# Designing a minibinder for the sheet and loop of ribosomal protein bS6

How does a small protein grip a surface where oily and charged groups sit side by side? This site on the small ribosomal subunit protein bS6 spreads valine, leucine, methionine and tryptophan across β-strands, among arginines and a glutamate, beside a tyrosine-bearing loop. A binder must cover the nonpolar groups while compensating any polar ones it takes out of water.

Target sequence: MAKYETMLITSAALDEEATAALVGKFKTLIENNGTIDSIDEWGKRRLAYPINDEEEGVYTVINFTSEPSFPAELDRVYKITEGVMRSLIVAHEE

Starting minibinder, 92 residues: GRATLRATRVRPVVGDPDGERFLVRLINPDPANLRILARFLGIDPEAVTDQFLARRSGPNRLRLRPLDADEEHSRLVDVENLDAEVEFTIDQ

Predicted complex (target, then binder):
């Protein structure tokens, strides 16, 4: 088991219910493959550069623990899921 | 202006095809230095955060970009101490 941090930026065009459902999908995926250590909802923030003509995004940061094989699957699912504008997964070095 | 910024290195980025990218998190950044950094990156100061994507671009250089930006928006910074803490200087 190793520790990871993921950040996802979802479209601000989604309403609150759609955002919660989208983020919830990833929370469930992580919980099925490991343990969520913390969730930090940064909320709607201005983007440094527009993405697909959107100037804001909704930021969610999740710290989790899983087997090393899982983060690649999470990354794959992020990249095929509509509404995910940006995603990042980093490994903690300790 | 000129700014010197310290950051911790949070790495590695999963799924990076070259294994070169990592996250940096700024340490107690002074607001004036954040404004200089925002101008250097060409972004609205209200959009700046304490976290950035970086990749090594030489022994003492990083390409630095906002989390939500593509590589084309990255800028070179000179750095010291790339291993544990990163110190970079912007002279713009």
């Amino acid at each position: 088991m190793a520790k990871y941090e993921t950040m996802l930026i979802t479209s601000a065009a989604l309403d609150e219910e759609a955002t919660a459902a989208l983020v919830g999908k990833f929370k469930t995926l992580i919980e099925n493959n490991g343990t969520i250590d913390s969730i930090d909802e940064w909320g709607k923030r201005r983007l440094a550069y527009p993405i697909n003509d959107e100037e804001e995004g909704v930021y969610t940061v999740i710290n989790f623990t899983s087997e090393p094989s899982f983060p690649a699957e999470l990354d794959r699912v992020y990249k095929i899921t509509e509404g995910v504008m940006r995603s990042l997964i980093v490994a903690h070095e300790e | 202006g000129r700014a010197t910024l310290r950051a911790t290195r949070v790495r590695p980025v999963v799924g990076d095809p070259d294994g070169e990218r990592f996250l940096v998190r700024l340490i107690n950044p002074d607001p004036a230095n954040l404004r200089i950094l925002a101008r250097f990156l060409g972004i609205d100061p209200e959009a700046v955060t304490d976290q950035f994507l970086a990749r090594r671009s030489g022994p003492n250089r990083l390409r630095l970009r906002p989390l939500d930006a593509d590589e084309e928006h990255s800028r070179l910074v000179d750095v010291e101490n790339l291993d544990a803490e990163v110190e970079f200087t912007i002279d713009q």

Binding was never measured; every structure and outcome here is a computational prediction.

Mutations are always in the binder, and their partners are marked as target residues. Each mutant is made from, and compared with, the best design so far, called the working design. Mutations carry forward only where stated.

## The target's last strand and its Tyr49 loop

Binder Arg11 lies against target Glu93, and binder Leu67 against target Met7. What happens to predicted affinity with Arg11→Val and Leu67→Val?

Prediction: It rises sharply, and this mutant becomes the working design. Val11 only grazes the target, Val67 keeps the methionine contact, and binder Asp68 gains a hydrogen bond to target Tyr59. Smaller side chains may let the loops settle better, though neither mutation is tested alone.

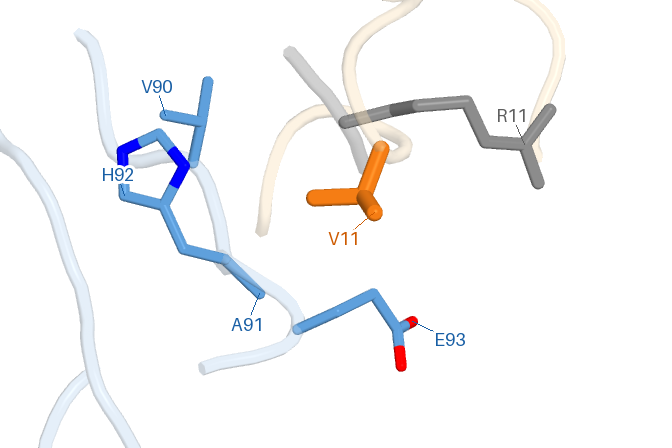
Arg11→Val near target Val90, Ala91, His92 and Glu93, with the old side chain gray, the new one orange and target residues blue. These views use one predicted model apiece and draw its polar contacts as dashes; a bond that most other predictions lack is treated as absent in the text.

Binder Arg25 forms a salt bridge with target Glu5, while binder His73 rests on target Tyr49. What are Arg25→Glu and His73→Tyr likely to do to binding?

Prediction: Likely diminish it greatly. No reliable binding arrangement emerges. Placing one carboxylate opposite another is a plausible cause, though the larger ring may contribute.

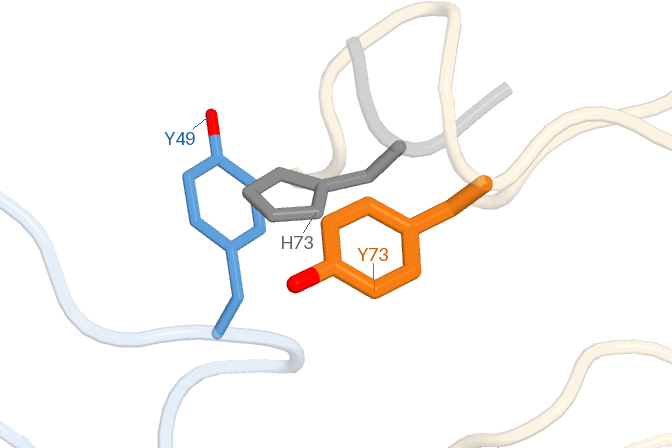
His73→Tyr beside target Tyr49.

Target Tyr49 also hydrogen-bonds with the backbone of binder Leu41 and touches binder Ala69. Would you expect Leu41→Thr with Ala69→Leu to be affinity-enhancing, affinity-reducing or affinity-neutral?

Prediction: Strongly affinity-reducing, and the binder's placement becomes uncertain. β-branched threonine may unsettle its helix, or leucine may crowd the tyrosine.

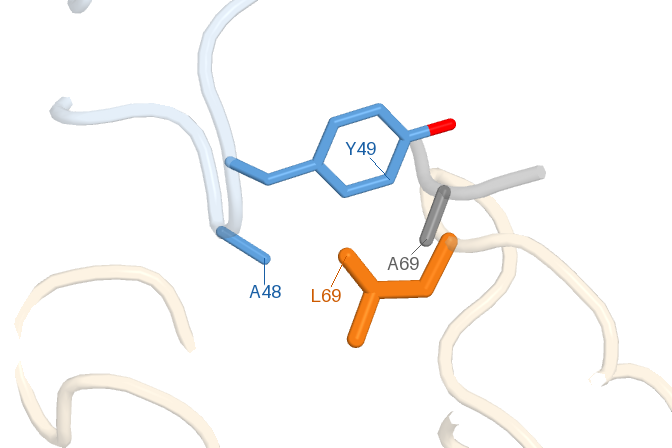
Ala69→Leu near target Ala48 and Tyr49.

Binder Pro12 brushes the target's last strand, Leu23 touches target Val90, Gln51 meets target Met7 and Trp42, and Asp68 hydrogen-bonds to target Tyr59 and the target's Ala48 backbone. Do Pro12→Val, Leu23→Lys, Gln51→Phe and Asp68→Glu compromise modelled binding?

Prediction: Yes, severely, leaving no trustworthy complex. Lysine brings charge to a nonpolar contact, and glutamate may overreach the aspartate's hydrogen bonds.

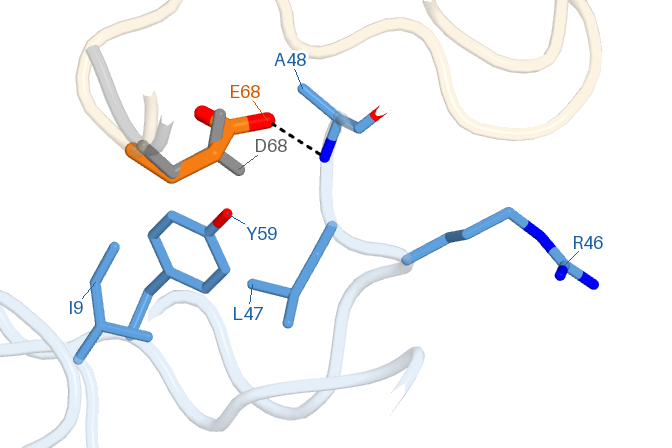
Asp68→Glu among target Ile9, Arg46, Leu47, Ala48 and Tyr59.

In the binder's loops, Val10 touches target Val90, the Val48 backbone hydrogen-bonds to target Arg45, and Asn28 and Asp30 make no lasting contact. True or false: Val10→Pro, Asn28→Glu, Asp30→Glu and Val48→Ile weaken predicted binding?

Prediction: False; it becomes much stronger, and all four join the working design. Ile48 keeps the backbone bond. Pro10 has no stable contact, but binder Val11 now lies against target Val90 and His92, and binder Val14 reaches target Ala91. Proline may stiffen this loop in a useful shape, although its share cannot be separated.

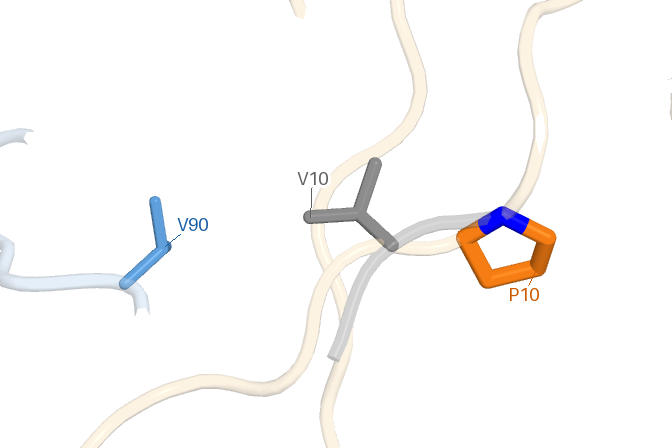
Val10→Pro beside target Val90.

## Around target Trp42, Arg46 and Ile89

Binder Val11 sits on target Val90 and His92, Ile43 on target Ala48 and Tyr49, Gln51 on target Trp42, and Ala69 on target Tyr49. Should Val11→Leu, Ile43→Arg, Gln51→Ser and Ala69→Trp improve modelled binding?

Prediction: No, it is far worse. Leu11 keeps both partners, but Arg43 loses the tyrosine, and Ser51 and Trp69 hardly engage the target. Poorer packing on the two target aromatics is a likely reason.

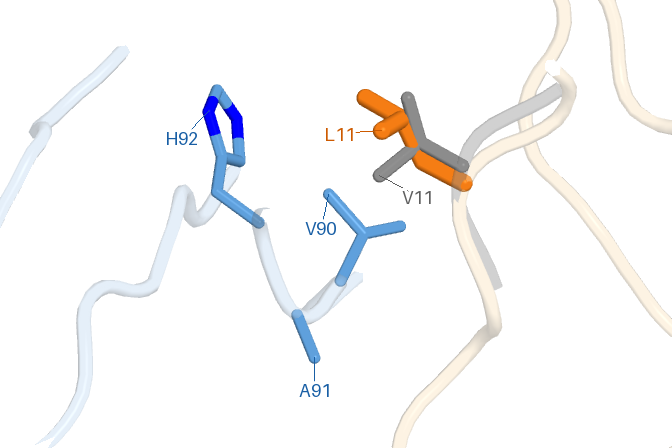
Val11→Leu near target Val90, Ala91 and His92.

Binder Ala47 leans on target Arg46, and binder Gln51 on target Trp42. What happens to computed affinity with Ala47→Asp and Gln51→Ala?

Prediction: It falls steeply. Asp47 gains a salt bridge to the arginine, but binder Asp44 stops packing there, and Ala51 loses the tryptophan. An exposed ion pair competes with water and may not repay the lost packing.

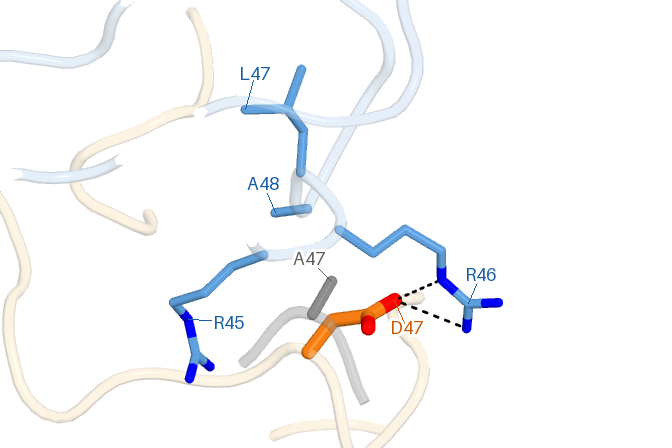
Ala47→Asp beside target Arg45, Arg46, Leu47 and Ala48.

Binder Val11, Val13 and Val14 line the target strand from Leu88 to His92, while binder Ala47 touches target Arg46. What are Val11→Leu, Val13→Ile, Val14→Ile and Ala47→Asp likely to do to binding?

Prediction: Likely diminish it. Leu11 loses target His92, and Ile14 trades target Val90 and Ala91 for target Pro71. The Asp47 salt bridge appears again, while contacts with target Trp42 and Arg45 drop away. Even modest enlargements may shift the fit.

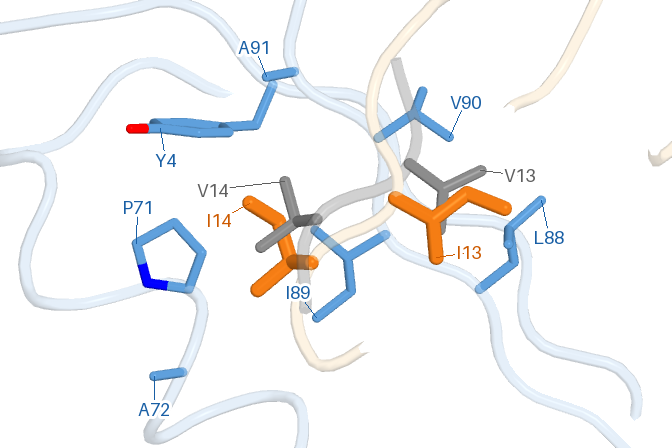
Val14→Ile and Val13→Ile near target Tyr4, Pro71 and Leu88 through Ala91.

## Around target Tyr59 and Arg86

Binder Asp68 hydrogen-bonds with target Ala48, Tyr59 and Arg86, and binder Asp70 pairs with that arginine. Binder Leu23 and Thr49 touch target Val90 and Trp42, respectively. Would you expect Leu23→Phe, Thr49→Glu, Asp68→Met and Asp70→Gln to enhance, reduce or preserve affinity?

Prediction: Reduce it greatly. Phe23 adds target Leu88, and Glu49 bonds with target Arg45 and Tyr59. However, Met68 offers only packing, and Gln70 disengages. The new contacts probably cannot replace the aspartates' polar network.

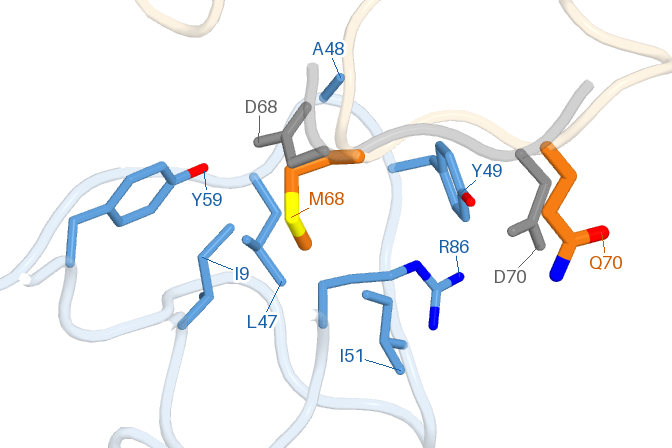
Asp68→Met and Asp70→Gln near target Ile9, Ala48, Tyr59 and Arg86.

Binder Val11 and Val14 cover the target's last strand, Ala47 meets target Arg46, and Asp68 holds its hydrogen bonds. True or false: Val11→Met, Val14→Tyr, Ala47→Phe and Asp68→Ala weaken modelled binding?

Prediction: True, by a wide margin. Ala68 makes none of those bonds, and binder Asp44 loses its salt bridge to target Arg46, perhaps displaced by the phenylalanine. Tyr14 keeps its backbone bond to target Ile89 but leaves target Tyr4. Several losses probably add up.

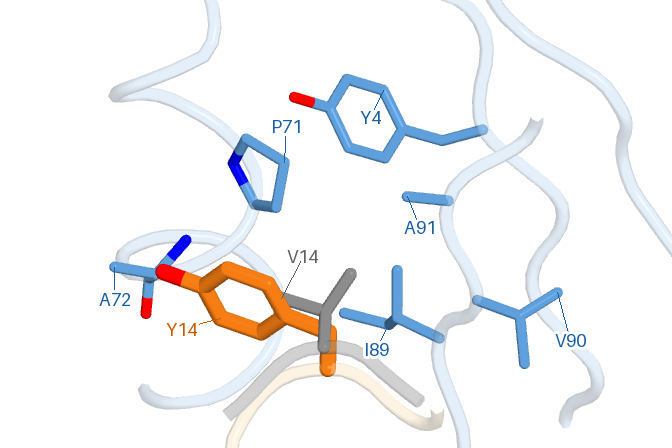
Val14→Tyr among target Tyr4, Pro71, Ala72 and Ile89.

## The binder's outer strands and the interface rim

Gly58 and Leu82 lie in binder strands without lasting target contacts. Do Gly58→Ala and Leu82→Asp compromise predicted binding?

Prediction: No, the mutant roughly matches the working design, which is retained. Neither new residue engages the target, which probably explains the tolerance.

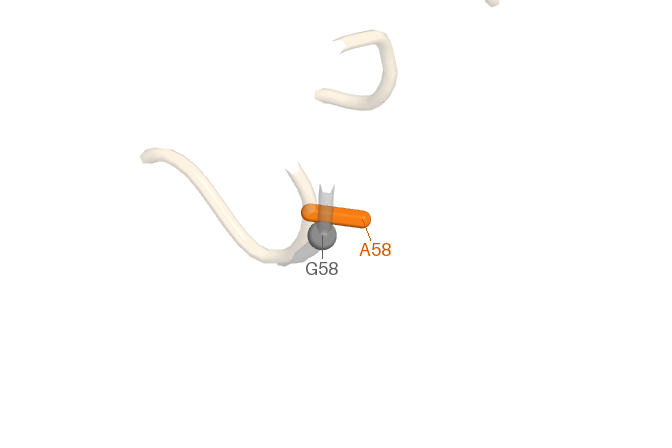
Gly58→Ala, with no target residue near enough to show.

Binder Leu23 touches target Val90, Thr49 meets target Trp42, and Ile43 and His73 both contact target Tyr49. Should Leu23→Arg, Ile43→Gln, Thr49→Tyr and His73→Lys improve computed binding?

Prediction: No, it is much worse, with no dependable docking. Once more a positive charge replaces the binder's Leu23, a plausible liability, but both times other mutations accompany it.

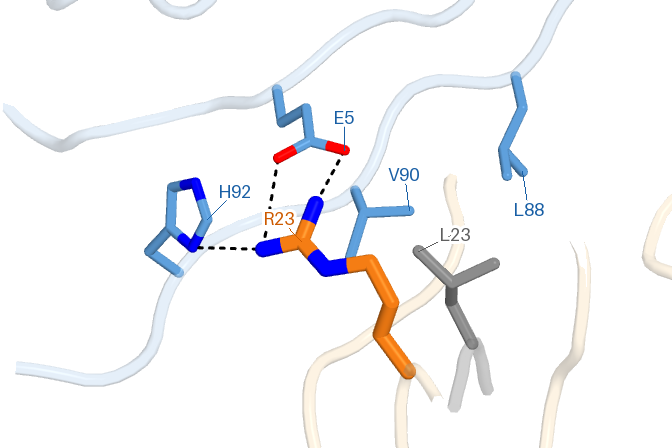
Leu23→Arg near target Glu5, Leu88, Val90 and His92.

Binder Val11 covers target Val90 and His92, Gly42 skims target Tyr49, Asp44 pairs with target Arg46, and the Ile48 backbone bonds to target Arg45. How does predicted affinity respond to Val11→Trp, Gly42→Tyr, Asp44→Tyr and Ile48→Gln?

Prediction: It falls. Most of these contacts survive, but Tyr44 can only lie against the arginine, without a salt bridge. The missing charge may account for the decline.

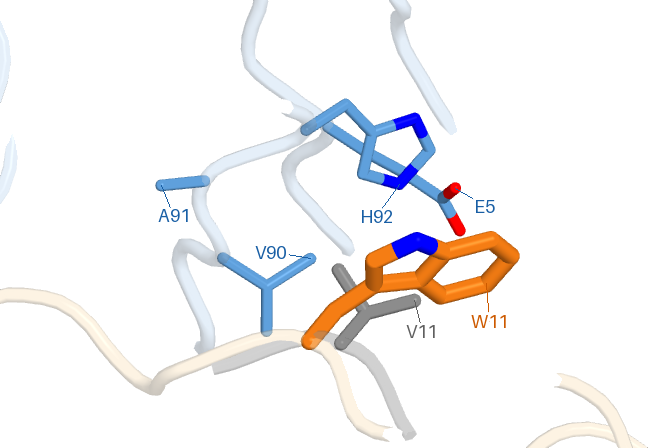
Val11→Trp beside target Glu5, Val90, Ala91 and His92.

Binder Pro12 and Leu41 make backbone hydrogen bonds to target Ala91 and Tyr49, respectively. Binder Val11 rests on target Val90 and His92, and Asp50 grazes target Trp42. What are Val11→Ile, Pro12→Ile, Leu41→Lys and Asp50→Ile likely to do to binding?

Prediction: Likely diminish it severely. The complex is too uncertain for contacts to explain why, though removing proline may loosen the loop.

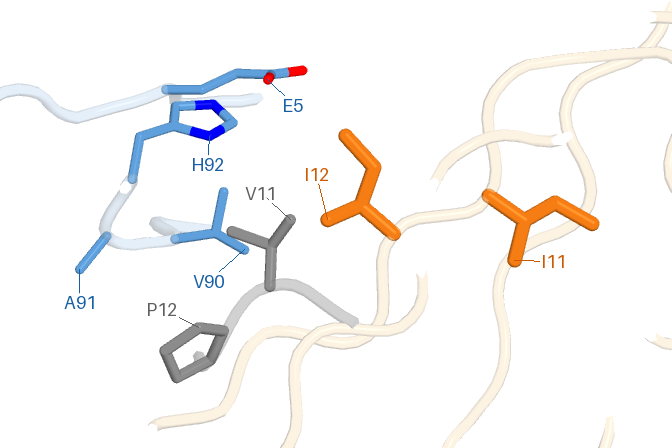
Pro12→Ile and Val11→Ile, laid onto the working design's pose, near target Glu5, Val90, Ala91 and His92.

## The face of the target's sheet

Binder Leu53, Pro66 and Val67 touch target Leu88, Ala48 and Met7, respectively, and binder Gly42 skims target Tyr49. Would you expect Gly42→Met, Leu53→Tyr, Pro66→Phe and Val67→Trp to be affinity-enhancing, affinity-reducing or affinity-neutral?

Prediction: Strongly affinity-reducing. Tyr53 gains target Glu5 and Val90, and Trp67 reaches target Tyr59, yet binder Val14 and Leu23 both lose target Val90. The large rings may prop apart surfaces that already fit.

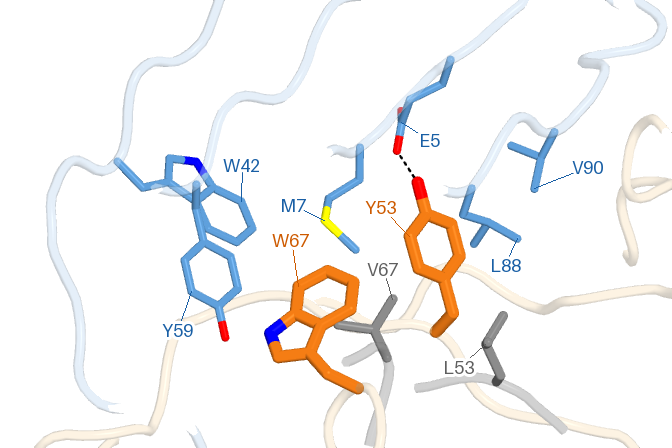
Val67→Trp and Leu53→Tyr among target Glu5, Met7, Trp42, Tyr59, Leu88 and Val90.

Binder Val13 and Leu53 share target Leu88, while binder Val11 and Val14 share target Val90. Do Val11→Tyr, Val13→Lys, Val14→Gln and Leu53→Phe compromise modelled binding?

Prediction: Yes, heavily, and the binder finds no convincing position. Bulkier or more polar side chains probably suit this nonpolar strip poorly.

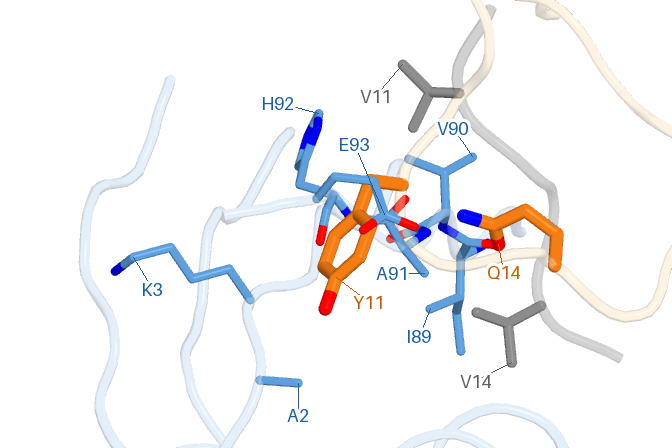
Val11→Tyr and Val14→Gln, laid onto the working design's pose, near target Ala2, Lys3 and Ile89 through Glu93.

Binder Gln51 lies on target Trp42, while Asp91, in the binder's last strand, has no regular partner. True or false: Gln51→Leu and Asp91→Glu weaken predicted binding?

Prediction: False; binding barely shifts, and the working design stays. Glu91 remains unengaged, and Leu51 keeps the tryptophan contact that serine and alanine give up. Reach may matter more here than the amide.

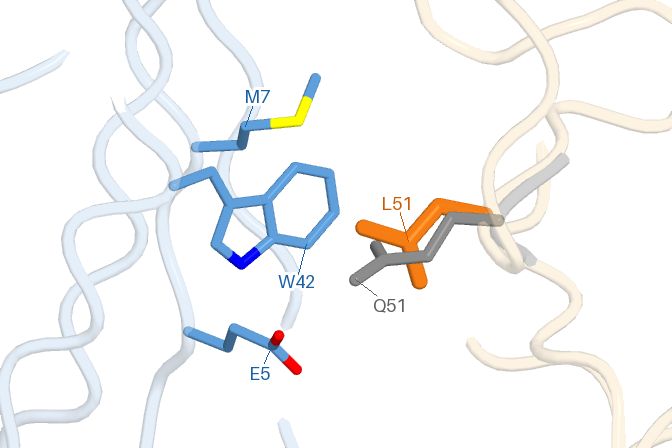
Gln51→Leu beside target Glu5, Met7 and Trp42.

## The target's arginines and neighbouring loop

Binder Ala47 touches target Arg46, the Ile48 backbone bonds to target Arg45, and Asp68 and Asp70 together engage target Ala48, Tyr59 and Arg86. Should Ala47→Gly, Ile48→Val, Asp68→Leu and Asp70→Ala improve computed binding?

Prediction: No, it is far worse, without a credible bound structure. Losing both carboxylates is the likeliest cause, in line with the other mutants at these positions.

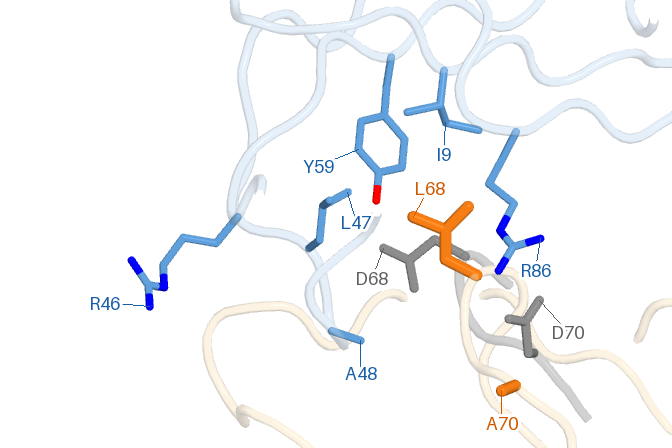
Asp68→Leu and Asp70→Ala near target Ile9, Ala48, Tyr59 and Arg86.

Binder Ala47 and His73 rest on target Arg46 and Tyr49, respectively. What happens to predicted affinity with Ala47→Asp and His73→Ala?

Prediction: It drops sharply. Asp47 forms its salt bridge and Ala73 still touches the tyrosine, so local contacts explain little. Farther away, binder Pro12 loses its backbone bond and binder Val11 leaves target His92, suggesting a shift of the whole binder.

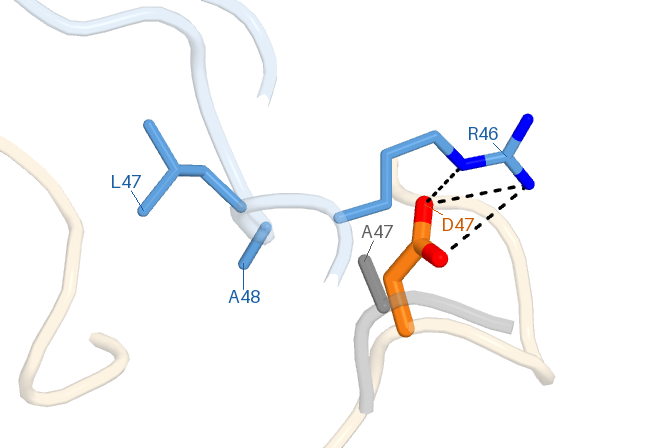
Ala47→Asp near target Arg46, Leu47 and Ala48.

## The whole interface

The best design overall carries Val10→Pro, Arg11→Val, Asn28→Glu, Asp30→Glu, Val48→Ile and Leu67→Val. It is predicted to bind far better than the start, with a confidently modelled interface.

Final sequence: GRATLRATRPVPVVGDPDGERFLVRLIEPEPANLRILARFLGIDPEAITDQFLARRSGPNRLRLRPVDADEEHSRLVDVENLDAEVEFTIDQ

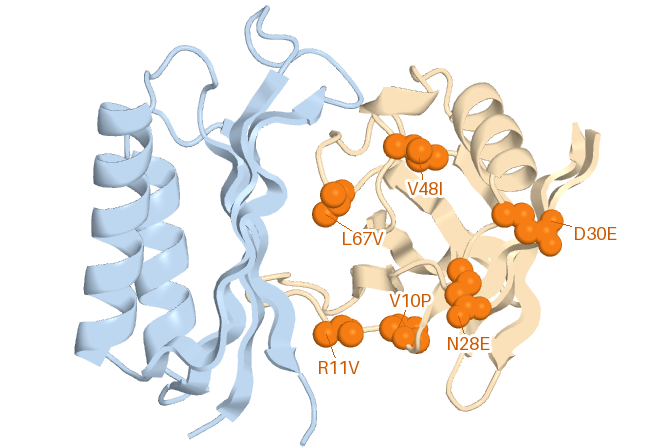
The final complex, with the target pale blue, the binder pale orange and side chains that differ from the start as orange spheres.

What does this target want? Every mutant combines mutations, so the preferences of single positions remain inferences.

Along the target's last strand, the predictions favor compact nonpolar side chains: binder Val11, Val13 and Val14, in a loop containing Pro10 and Pro12, with backbone hydrogen bonds to target Ile89 and Ala91. On the sheet they favor aliphatic residues at binder positions 23, 53 and 67, and glutamine or leucine at 51 to reach target Trp42. Binder Ile43, Ala69 and His73 surround target Tyr49.

Among polar groups, they favor binder Asp68, hydrogen-bonded to the target's Ala48 backbone and Tyr59, and salt bridges from binder Arg25, Asp44 and Asp70 to target Glu5, Arg46 and Arg86, respectively.

They disfavor removing those charges, putting charge on the nonpolar strip, and crowding existing contacts with large rings. An added contact is no guarantee either: every mutant with binder Asp47 gains a salt bridge, and every one is predicted to bind worse.